The surface this binder covers is one face of a target helix, together with the loop and strand that lie beside it. The helix face is mostly charged and polar, with a few small or greasy residues between the charges; the loop and strand add a basic residue, a greasy one and some exposed backbone. The target is a baseplate assembly protein from Campylobacterales, and the sequence shown may be only one domain of it.

Target sequence: MKTYQASLEESLKRILETPLGSRVMLPEFGSKLYLLIDRKLDESFKLDFYRYVAEAVEKWEKRIKIERVVLEEVLDSKISYTLYFTNNSSFNGVLNV

Starting binder, a minibinder of 82 residues: MSEAEKLLEEMREVFLSRSGGYEEFYEKMLELLKSVSVKDFSDEMLSTLVIMSVYIFRPGNEEMFEQSIDSIKEELEKKEEQ

Co-folded model of the target and the binder:
Amino acid sequence: MKTYQASLEESLKRILETPLGSRVMLPEFGSKLYLLIDRKLDESFKLDFYRYVAEAVEKWEKRIKIERVVLEEVLDSKISYTLYFTNNSSFNGVLNV
Amino acid sequence: MSEAEKLLEEMREVFLSRSGGYEEFYEKMLELLKSVSVKDFSDEMLSTLVIMSVYIFRPGNEEMFEQSIDSIKEELEKKEEQ
Repeated sequence: MKTYQASLEESLKRILETPLGSRVMLPEFGSKLYLLIDRKLDESFKLDFYRYVAEAVEKWEKRIKIERVVLEEVLDSKISYTLYFTNNSSFNGVLNV
Repeated sequence: MSEAEKLLEEMREVFLSRSGGYEEFYEKMLELLKSVSVKDFSDEMLSTLVIMSVYIFRPGNEEMFEQSIDSIKEELEKKEEQ
């Protein structure tokens, strides 16, 4: 009998959408993506986006390895992105401000 | 060799030796982008470089890193020819 595990999609959503420090019992869980809210969309933004995604996923989701991150769209309150993994799967994500 | 090529080789050495770890690799990457201009790299190349800097200690990345370095060298050569 398999033990319960969150689906990969559920796990990635929790990791990327949870601001660091926001979980009282596990303050190191989550990502720094919230720091990008209201920042200018420039090359520094892109580098930080890639870095924050990769850091959080590498630390908290060991079942996959990111091969490429694509920043699809940045609108007033929404960042749309796609993660491609080395096993040829992908994850479509949206971060709301 | 050019400054960009020197920095690429230093990044390769950090990766292959596992010395210095993530912070050293990331710092060398920032120096490379400063020396060549961040705008000269495609978004895919920037993503690849940043991601490899984070995963530098996980096994199995050697071929992917070599391919990434080769792709960057090709892009730099194309820009120099124009």

On the target, the helix contributes E43, K46, L47, Y50, R51, A54, E55, V57 and E58, the loop I64, K65 and I66, and the strand E67, R68, V69 and V70. The starting binder meets them mainly with its helices 2 and 3. On helix 2, the binder's Y22 hydrogen-bonds to target R51 and E55. On helix 3, D43 pairs with target K46, S47 bonds to the backbone of target V69, V50, I51 and V54 supply greasy contact, and Y55 packs around target K65 and I66. Just past helix 3, R58 and N61 reach target residues near the end of the site.

Keep one caution in mind throughout: the structures and the outcomes are all computed by a prediction model, and no assay has measured any of them.

Trial 1 makes two changes in the loop after helix 3, R58K and P59E. Prediction against the working design: equivalent, so the working design stays as it is. R58 packs on target E58 and K65 and bonds to the backbone of target I64; K58 keeps only the packing on E58. E59 gains a salt bridge with target K65, while N61 loses its hydrogen bond to that same lysine. A plausible reading is that the new charge pair offsets the lost contacts.

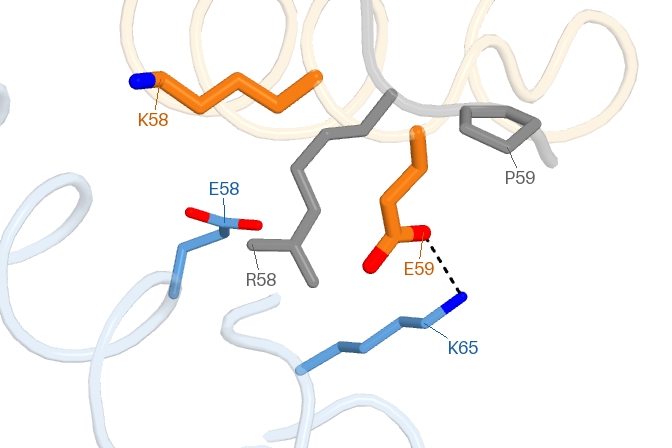
R58K and P59E beside target E58 and K65, with the old side chains gray, the new ones orange and the target's residues blue; the old binder is laid onto the new pose. Dashes in these pictures mark polar contacts in a single prediction; the text counts only contacts that most of the models share.

Trial 2 combines E10R on helix 1 with I51V on helix 3. Taken together, they appear in the prediction to favor binding, and both are carried forward. Residue 10 has no steady target contact before or after. I51 packs on target I66, R68 and V69; the smaller V51 sits against A54 and I66 instead, and L46 gives up its packing on target L47. Valine may simply fit this spot more easily, but the pair is not separated, so neither change can claim the gain.

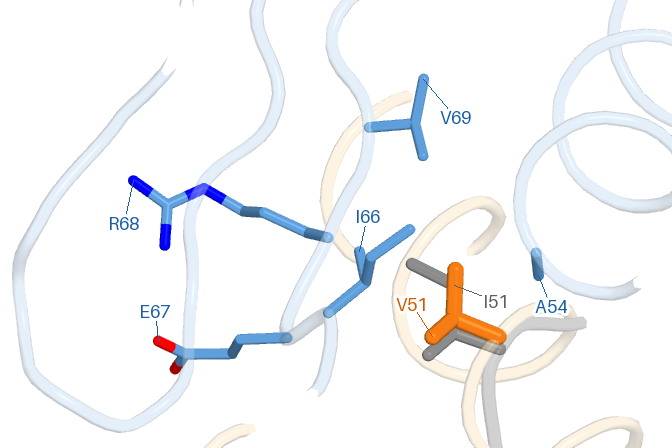
I51V, with target A54, I66, E67, R68 and V69.

Trial 3 changes two neighbors on helix 2, Y22F and E23K. With both present, the binder's hold on the target is predicted to loosen, and the working design is kept. Y22 hydrogen-bonds to target E55 and packs on it; F22 has no hydroxyl and only grazes that residue. E23 forms a salt bridge with target R51, though it also sits near the like-charged E55; K23 makes no steady contact. The likely cost is lost polar and charge pairing, shared between the two changes in a proportion we cannot tell.

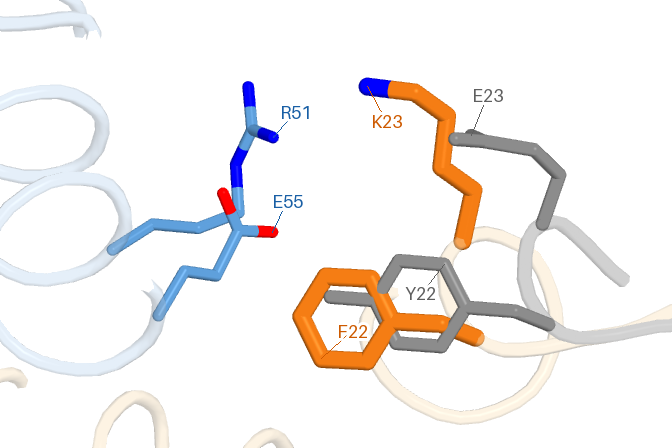
Y22F and E23K, with target R51 and E55; the old binder is laid onto the new pose.

Trial 4 puts tryptophan at two helix 3 positions, V51W and V54W. Following these changes, the complex is predicted to be much less stable, and they are dropped. V51 packs on target A54 and I66, and V54 on A54 and E55. The model cannot settle on a placement for either tryptophan. Size is the natural suspect: two large rings replace two modest side chains against a small alanine.

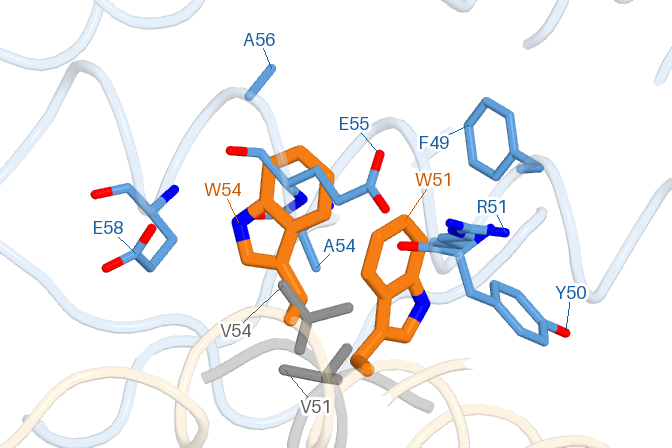
V51W and V54W, with target F49, Y50, R51, A54, E55, A56 and E58; the variant is laid onto the earlier design's pose.

Trial 5 pairs L30I on helix 2 with V38T in the loop before helix 3. For binding to the target, the pair is predicted to be inconsequential, and the working design stands. L30 touches target L47 only lightly, and I30 loses even that. V38 packs on target E43; T38 keeps the packing and adds a hydrogen bond. Perhaps a small gain and a small loss cancel, or perhaps neither matters much.

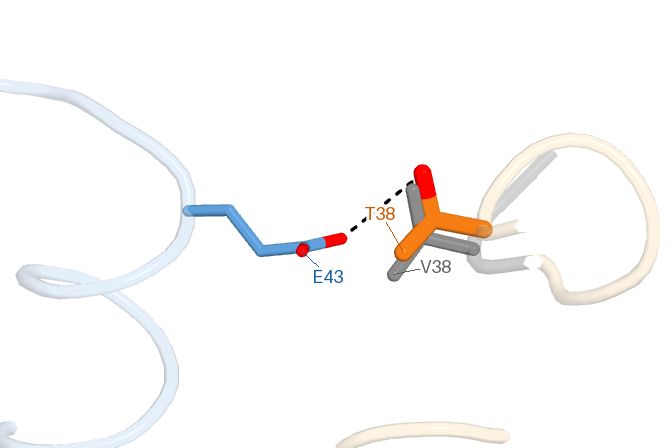
V38T, with target E43.

Trial 6 is a single change on helix 2, Y26Q. Prediction against the working design: equivalent, so nothing is carried forward. Both Y26 and Q26 pack on target R51. Around them, L30 picks up packing on R51 while E23 loses its salt bridge to it. The aromatic ring seems dispensable here, presumably because glutamine is long enough to cover the same arginine.

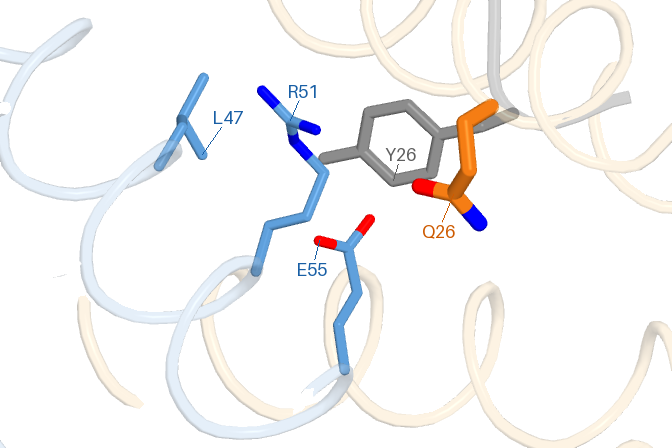
Y26Q, with target L47, R51 and E55.

Trial 7 joins V51W on helix 3 to G60E in the loop that follows. Taken together, they appear in the prediction to disfavor binding strongly, and the working design is kept. V51 packs on target A54 and I66, and G60 lies just within reach of K65. Neither replacement gets a reliable placement. An acid near target K65 looks sensible on charge alone, but it does not rescue the pair. Bulk at position 51 is again a likely culprit, though G60E could contribute.

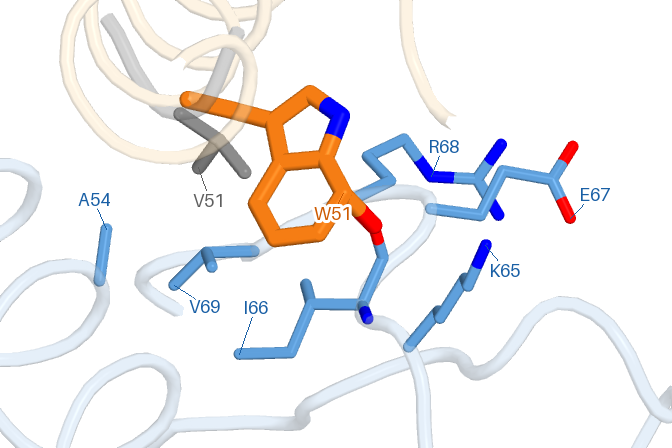
V51W, with target A54, K65, I66, E67, R68 and V69.

Trial 8 changes the binder's first residue and one on helix 4, M1Q and Q67R. With both present, the hold on the target is predicted to tighten, and both join the working design. Neither original residue has a steady target contact. Q1 gains none, and R67 only just reaches target T86, while V38 loses its packing on target E43. These contacts do not explain the improvement.

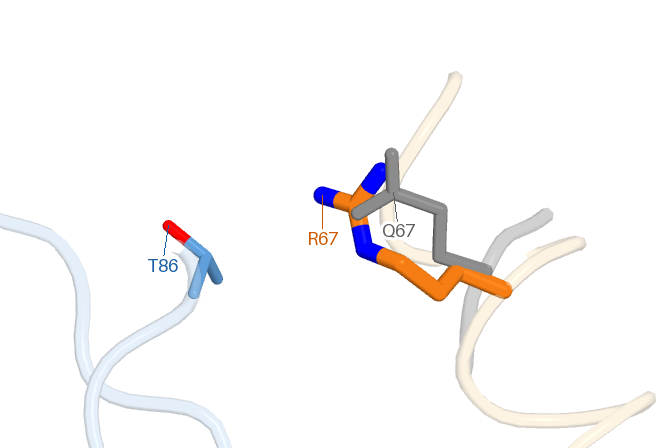
Q67R, with target T86.

Trial 9 is a single change on helix 3, L46P. Following it, the complex is predicted to be less stable, and the change is dropped. Both L46 and P46 lie lightly against target E43, L47 and Y50, and N61 even gains packing on target K65. The direct contacts therefore say little. Proline fits poorly inside a helix, so a disturbed helix 3 is a fair inference.

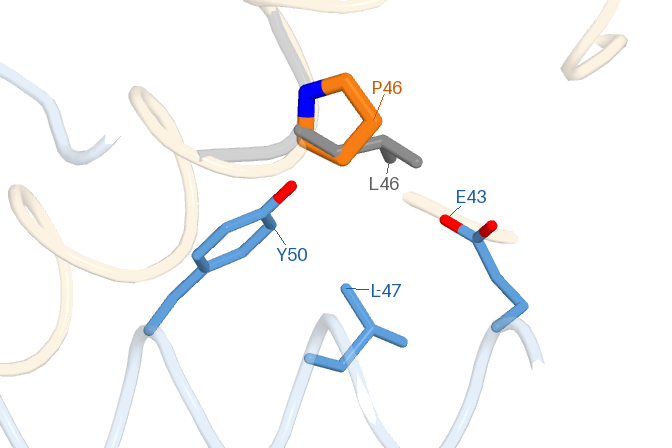
L46P, with target E43, L47 and Y50.

Trial 10 is a single change near the start of helix 3, D43F. For binding to the target, it is predicted to be harmful, and the working design stays. The binder's D43 packs on target K46 and forms a salt bridge with it, despite sitting near the like-charged target E43. F43 still packs on K46 but carries no charge. Losing the salt bridge appears to cost more than escaping the repulsion returns.

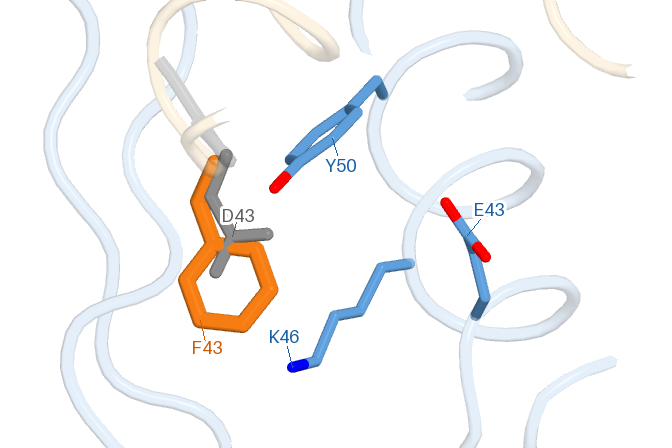
D43F, with target E43, K46 and Y50.

Trial 11 is a single change in the loop before helix 3, K39V. Prediction against the working design: better, so V39 is carried forward. Neither K39 nor V39 has a steady target contact, and the contacts offer no explanation. Because the change is made alone, the predicted gain does belong to it.

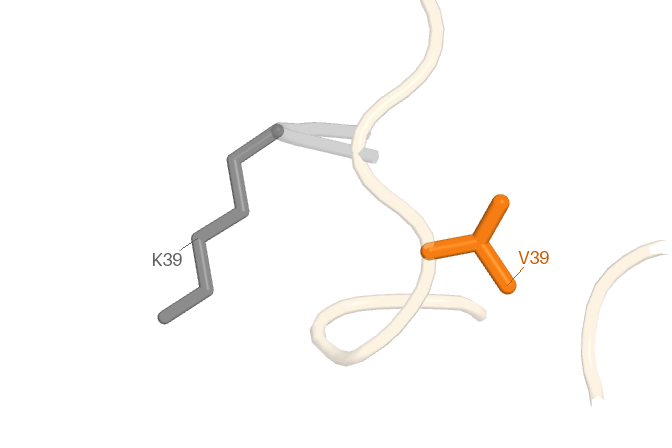
K39V, with no target residue close enough to be drawn; the old binder is laid onto the new pose.

Trial 12 makes two changes on helix 3, T48R and V50T. Taken together, they appear in the prediction to disfavor binding strongly, and they are dropped. T48 only brushes target E67 and R68; R48 packs on both and gains a salt bridge with E67, but brings its positive charge close to R68. V50 and T50 both pack on target Y50 and R51. Elsewhere, L46 gains packing on target E43 and L47, while E27 loses its salt bridge with target R51. Repulsion from R68 and a more polar residue 50 may both hurt.

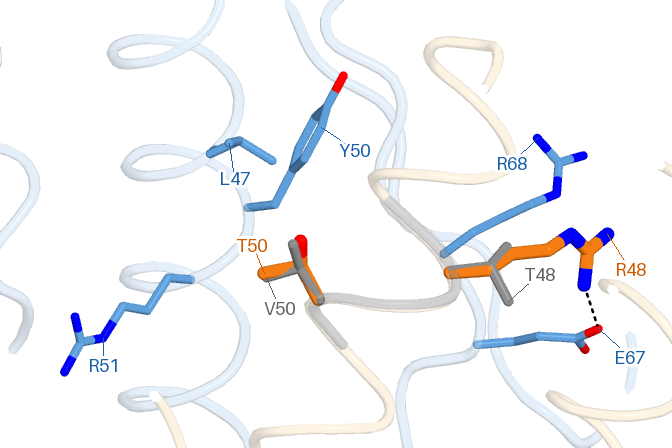
V50T and T48R, with target L47, Y50, R51, E67 and R68.

Trial 13 combines V54A on helix 3 with N61R in the following loop. With both present, the hold on the target is predicted to loosen greatly, and the working design is kept. V54 packs on target A54 and E55; the shorter A54 of the binder reaches only the target's A54. N61 hydrogen-bonds to target K65, whereas R61 makes no steady contact. Lost greasy surface and a positive charge placed near a lysine are both reasonable causes.

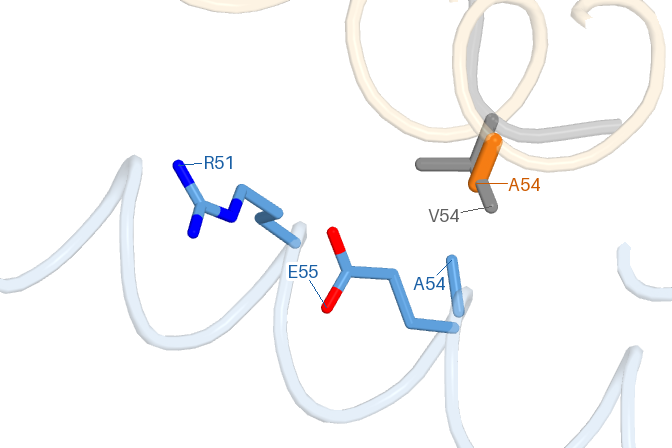
V54A, with target R51, A54 and E55.

Trial 14 pairs R58S, in the loop after helix 3, with S68M on helix 4. Following them, the complex is predicted to be less stable, and they are dropped. R58 now packs on target E58 and forms a salt bridge with it; S58 manages only a hydrogen bond. Residue 68 touches nothing steadily either way, and V51 loses its packing on target E67. The missing positive charge at 58 is the likelier cause, since lysine there is tolerated in trial 1.

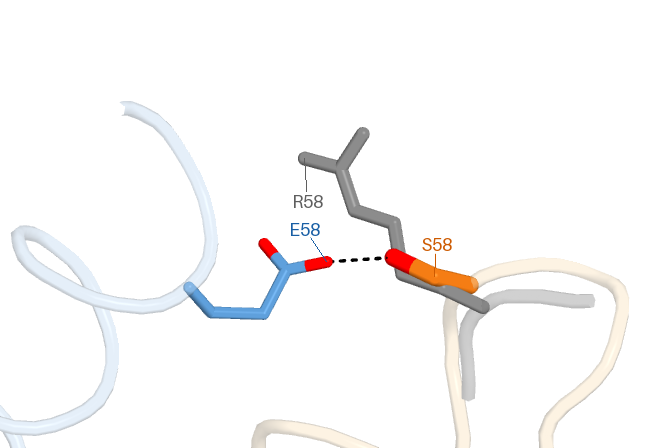
R58S, with target E58.

Trial 15 makes two changes on helix 1, E3G and K6I. For binding to the target, the pair is predicted to be very harmful, and the working design stays. None of the old or new side chains has a steady target contact. The visible loss is at a distance, where E27 drops its salt bridge with target R51. Glycine loosens helices, so a less firmly held helix 1 is one possible cause.

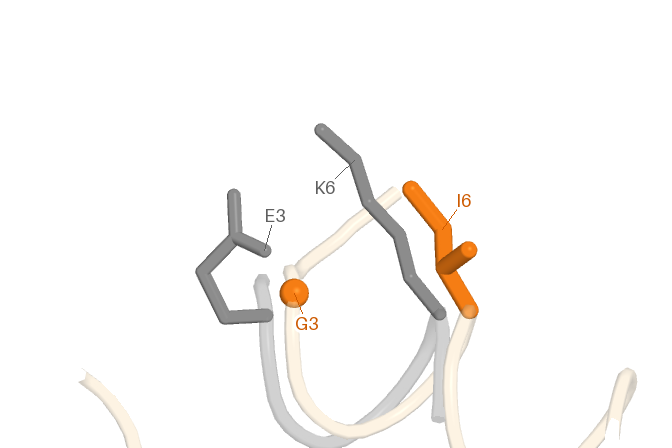
E3G and K6I, with no target residue close enough to be drawn.

Trial 16 tests E3G alone. Prediction against the working design: far worse, so it is dropped. The residue again has no steady target contact before or after. E27 loses its salt bridge with target R51, and V51 loses its packing on target A54. So E3G is damaging without K6I, and the idea of a loosened helix still fits.

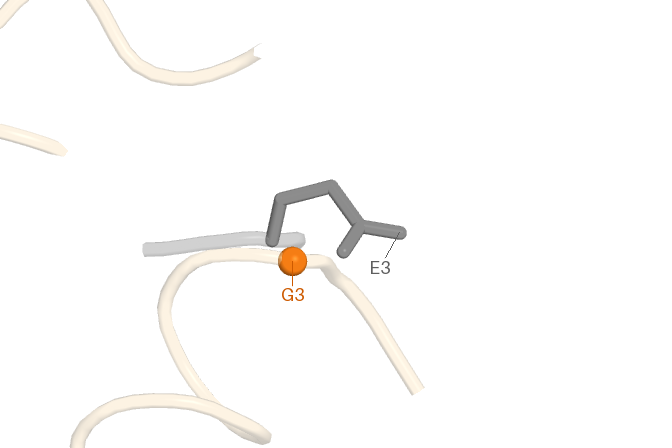
E3G, with no target residue close enough to be drawn.

Trial 17 puts isoleucine at two helix 3 positions, S47I and Y55I. Taken together, they appear in the prediction to disfavor binding strongly, and the working design is kept. S47 packs on target Y50 and bonds to the backbone of V69. Y55 packs on target E58, K65 and I66 and bonds to the backbone of I66. Neither isoleucine is placed reliably. Isoleucine's side chain cannot hydrogen-bond, so both polar links would be lost, but the two positions are not separated.

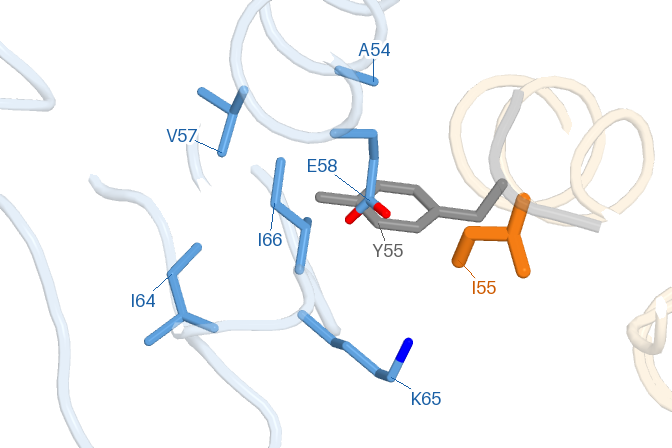
Y55I, with target A54, V57, E58, I64, K65 and I66.

Trial 18 combines K6I on helix 1 with T48R on helix 3. With both present, the hold on the target is predicted to loosen, and they are dropped. Residue 6 has no steady target contact either way. R48 again packs on target E67 and R68, pairing with the first and crowding the second with like charge. The added salt bridge does not bring a net gain, perhaps because of that repulsion, though K6I may share the blame.

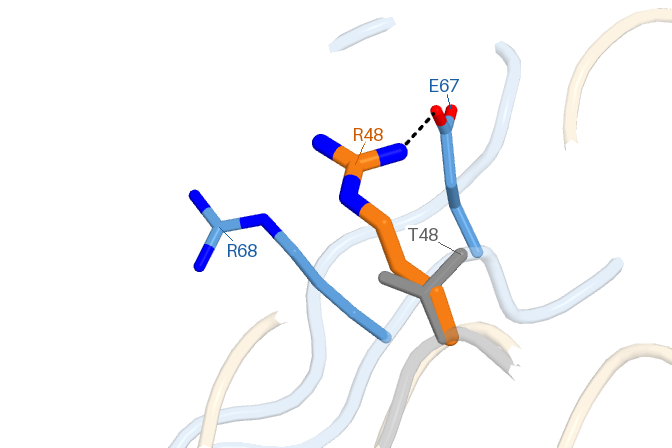
T48R, with target E67 and R68.

The best design is therefore the starting binder with E10R, I51V, M1Q, Q67R and K39V, and it is predicted to be far better than the start.

Final design: QSEAEKLLERMREVFLSRSGGYEEFYEKMLELLKSVSVVDFSDEMLSTLVVMSVYIFRPGNEEMFERSIDSIKEELEKKEEQ

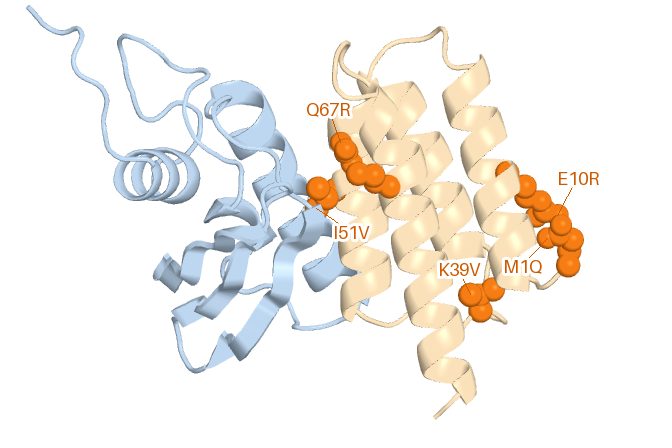
The whole final complex, with the target pale blue, the binder pale orange and the side chains that differ from the start shown as orange spheres.

What, then, does this target want from a binder? The predictions favor a helix 3 that presents modest greasy side chains in its middle and polar or charged ones around them. At 51, valine serves well, and both pairs containing tryptophan do badly. At 54, valine also looks well sized, since pairs that make it larger or smaller both fail. Valine at 50 covers target Y50 and R51, and the one pair that makes it polar fares far worse. S47 and Y55 reach the target's backbone and are best kept, although they are only tested together.

Charge should answer charge. An acid at 43 suits target K46, and this is the clearest case because D43F is tested alone. A basic residue at 58 suits target E58. On helix 2, Y22 and E23 answer target E55 and R51, but their separate worth is unknown, and position 26 accepts either tyrosine or glutamine. In the last loop, N61 and the backbone of G60 both bond to target K65 in the final model.

The predictions advise against proline at 46, glycine at 3 and, less certainly, arginine at 48, where target R68 is close by. They also show that residues away from the interface matter: E3G hurts and K39V helps, each tested alone and neither touching the target steadily. When contacts cannot explain a result, the honest note is that the cause remains open.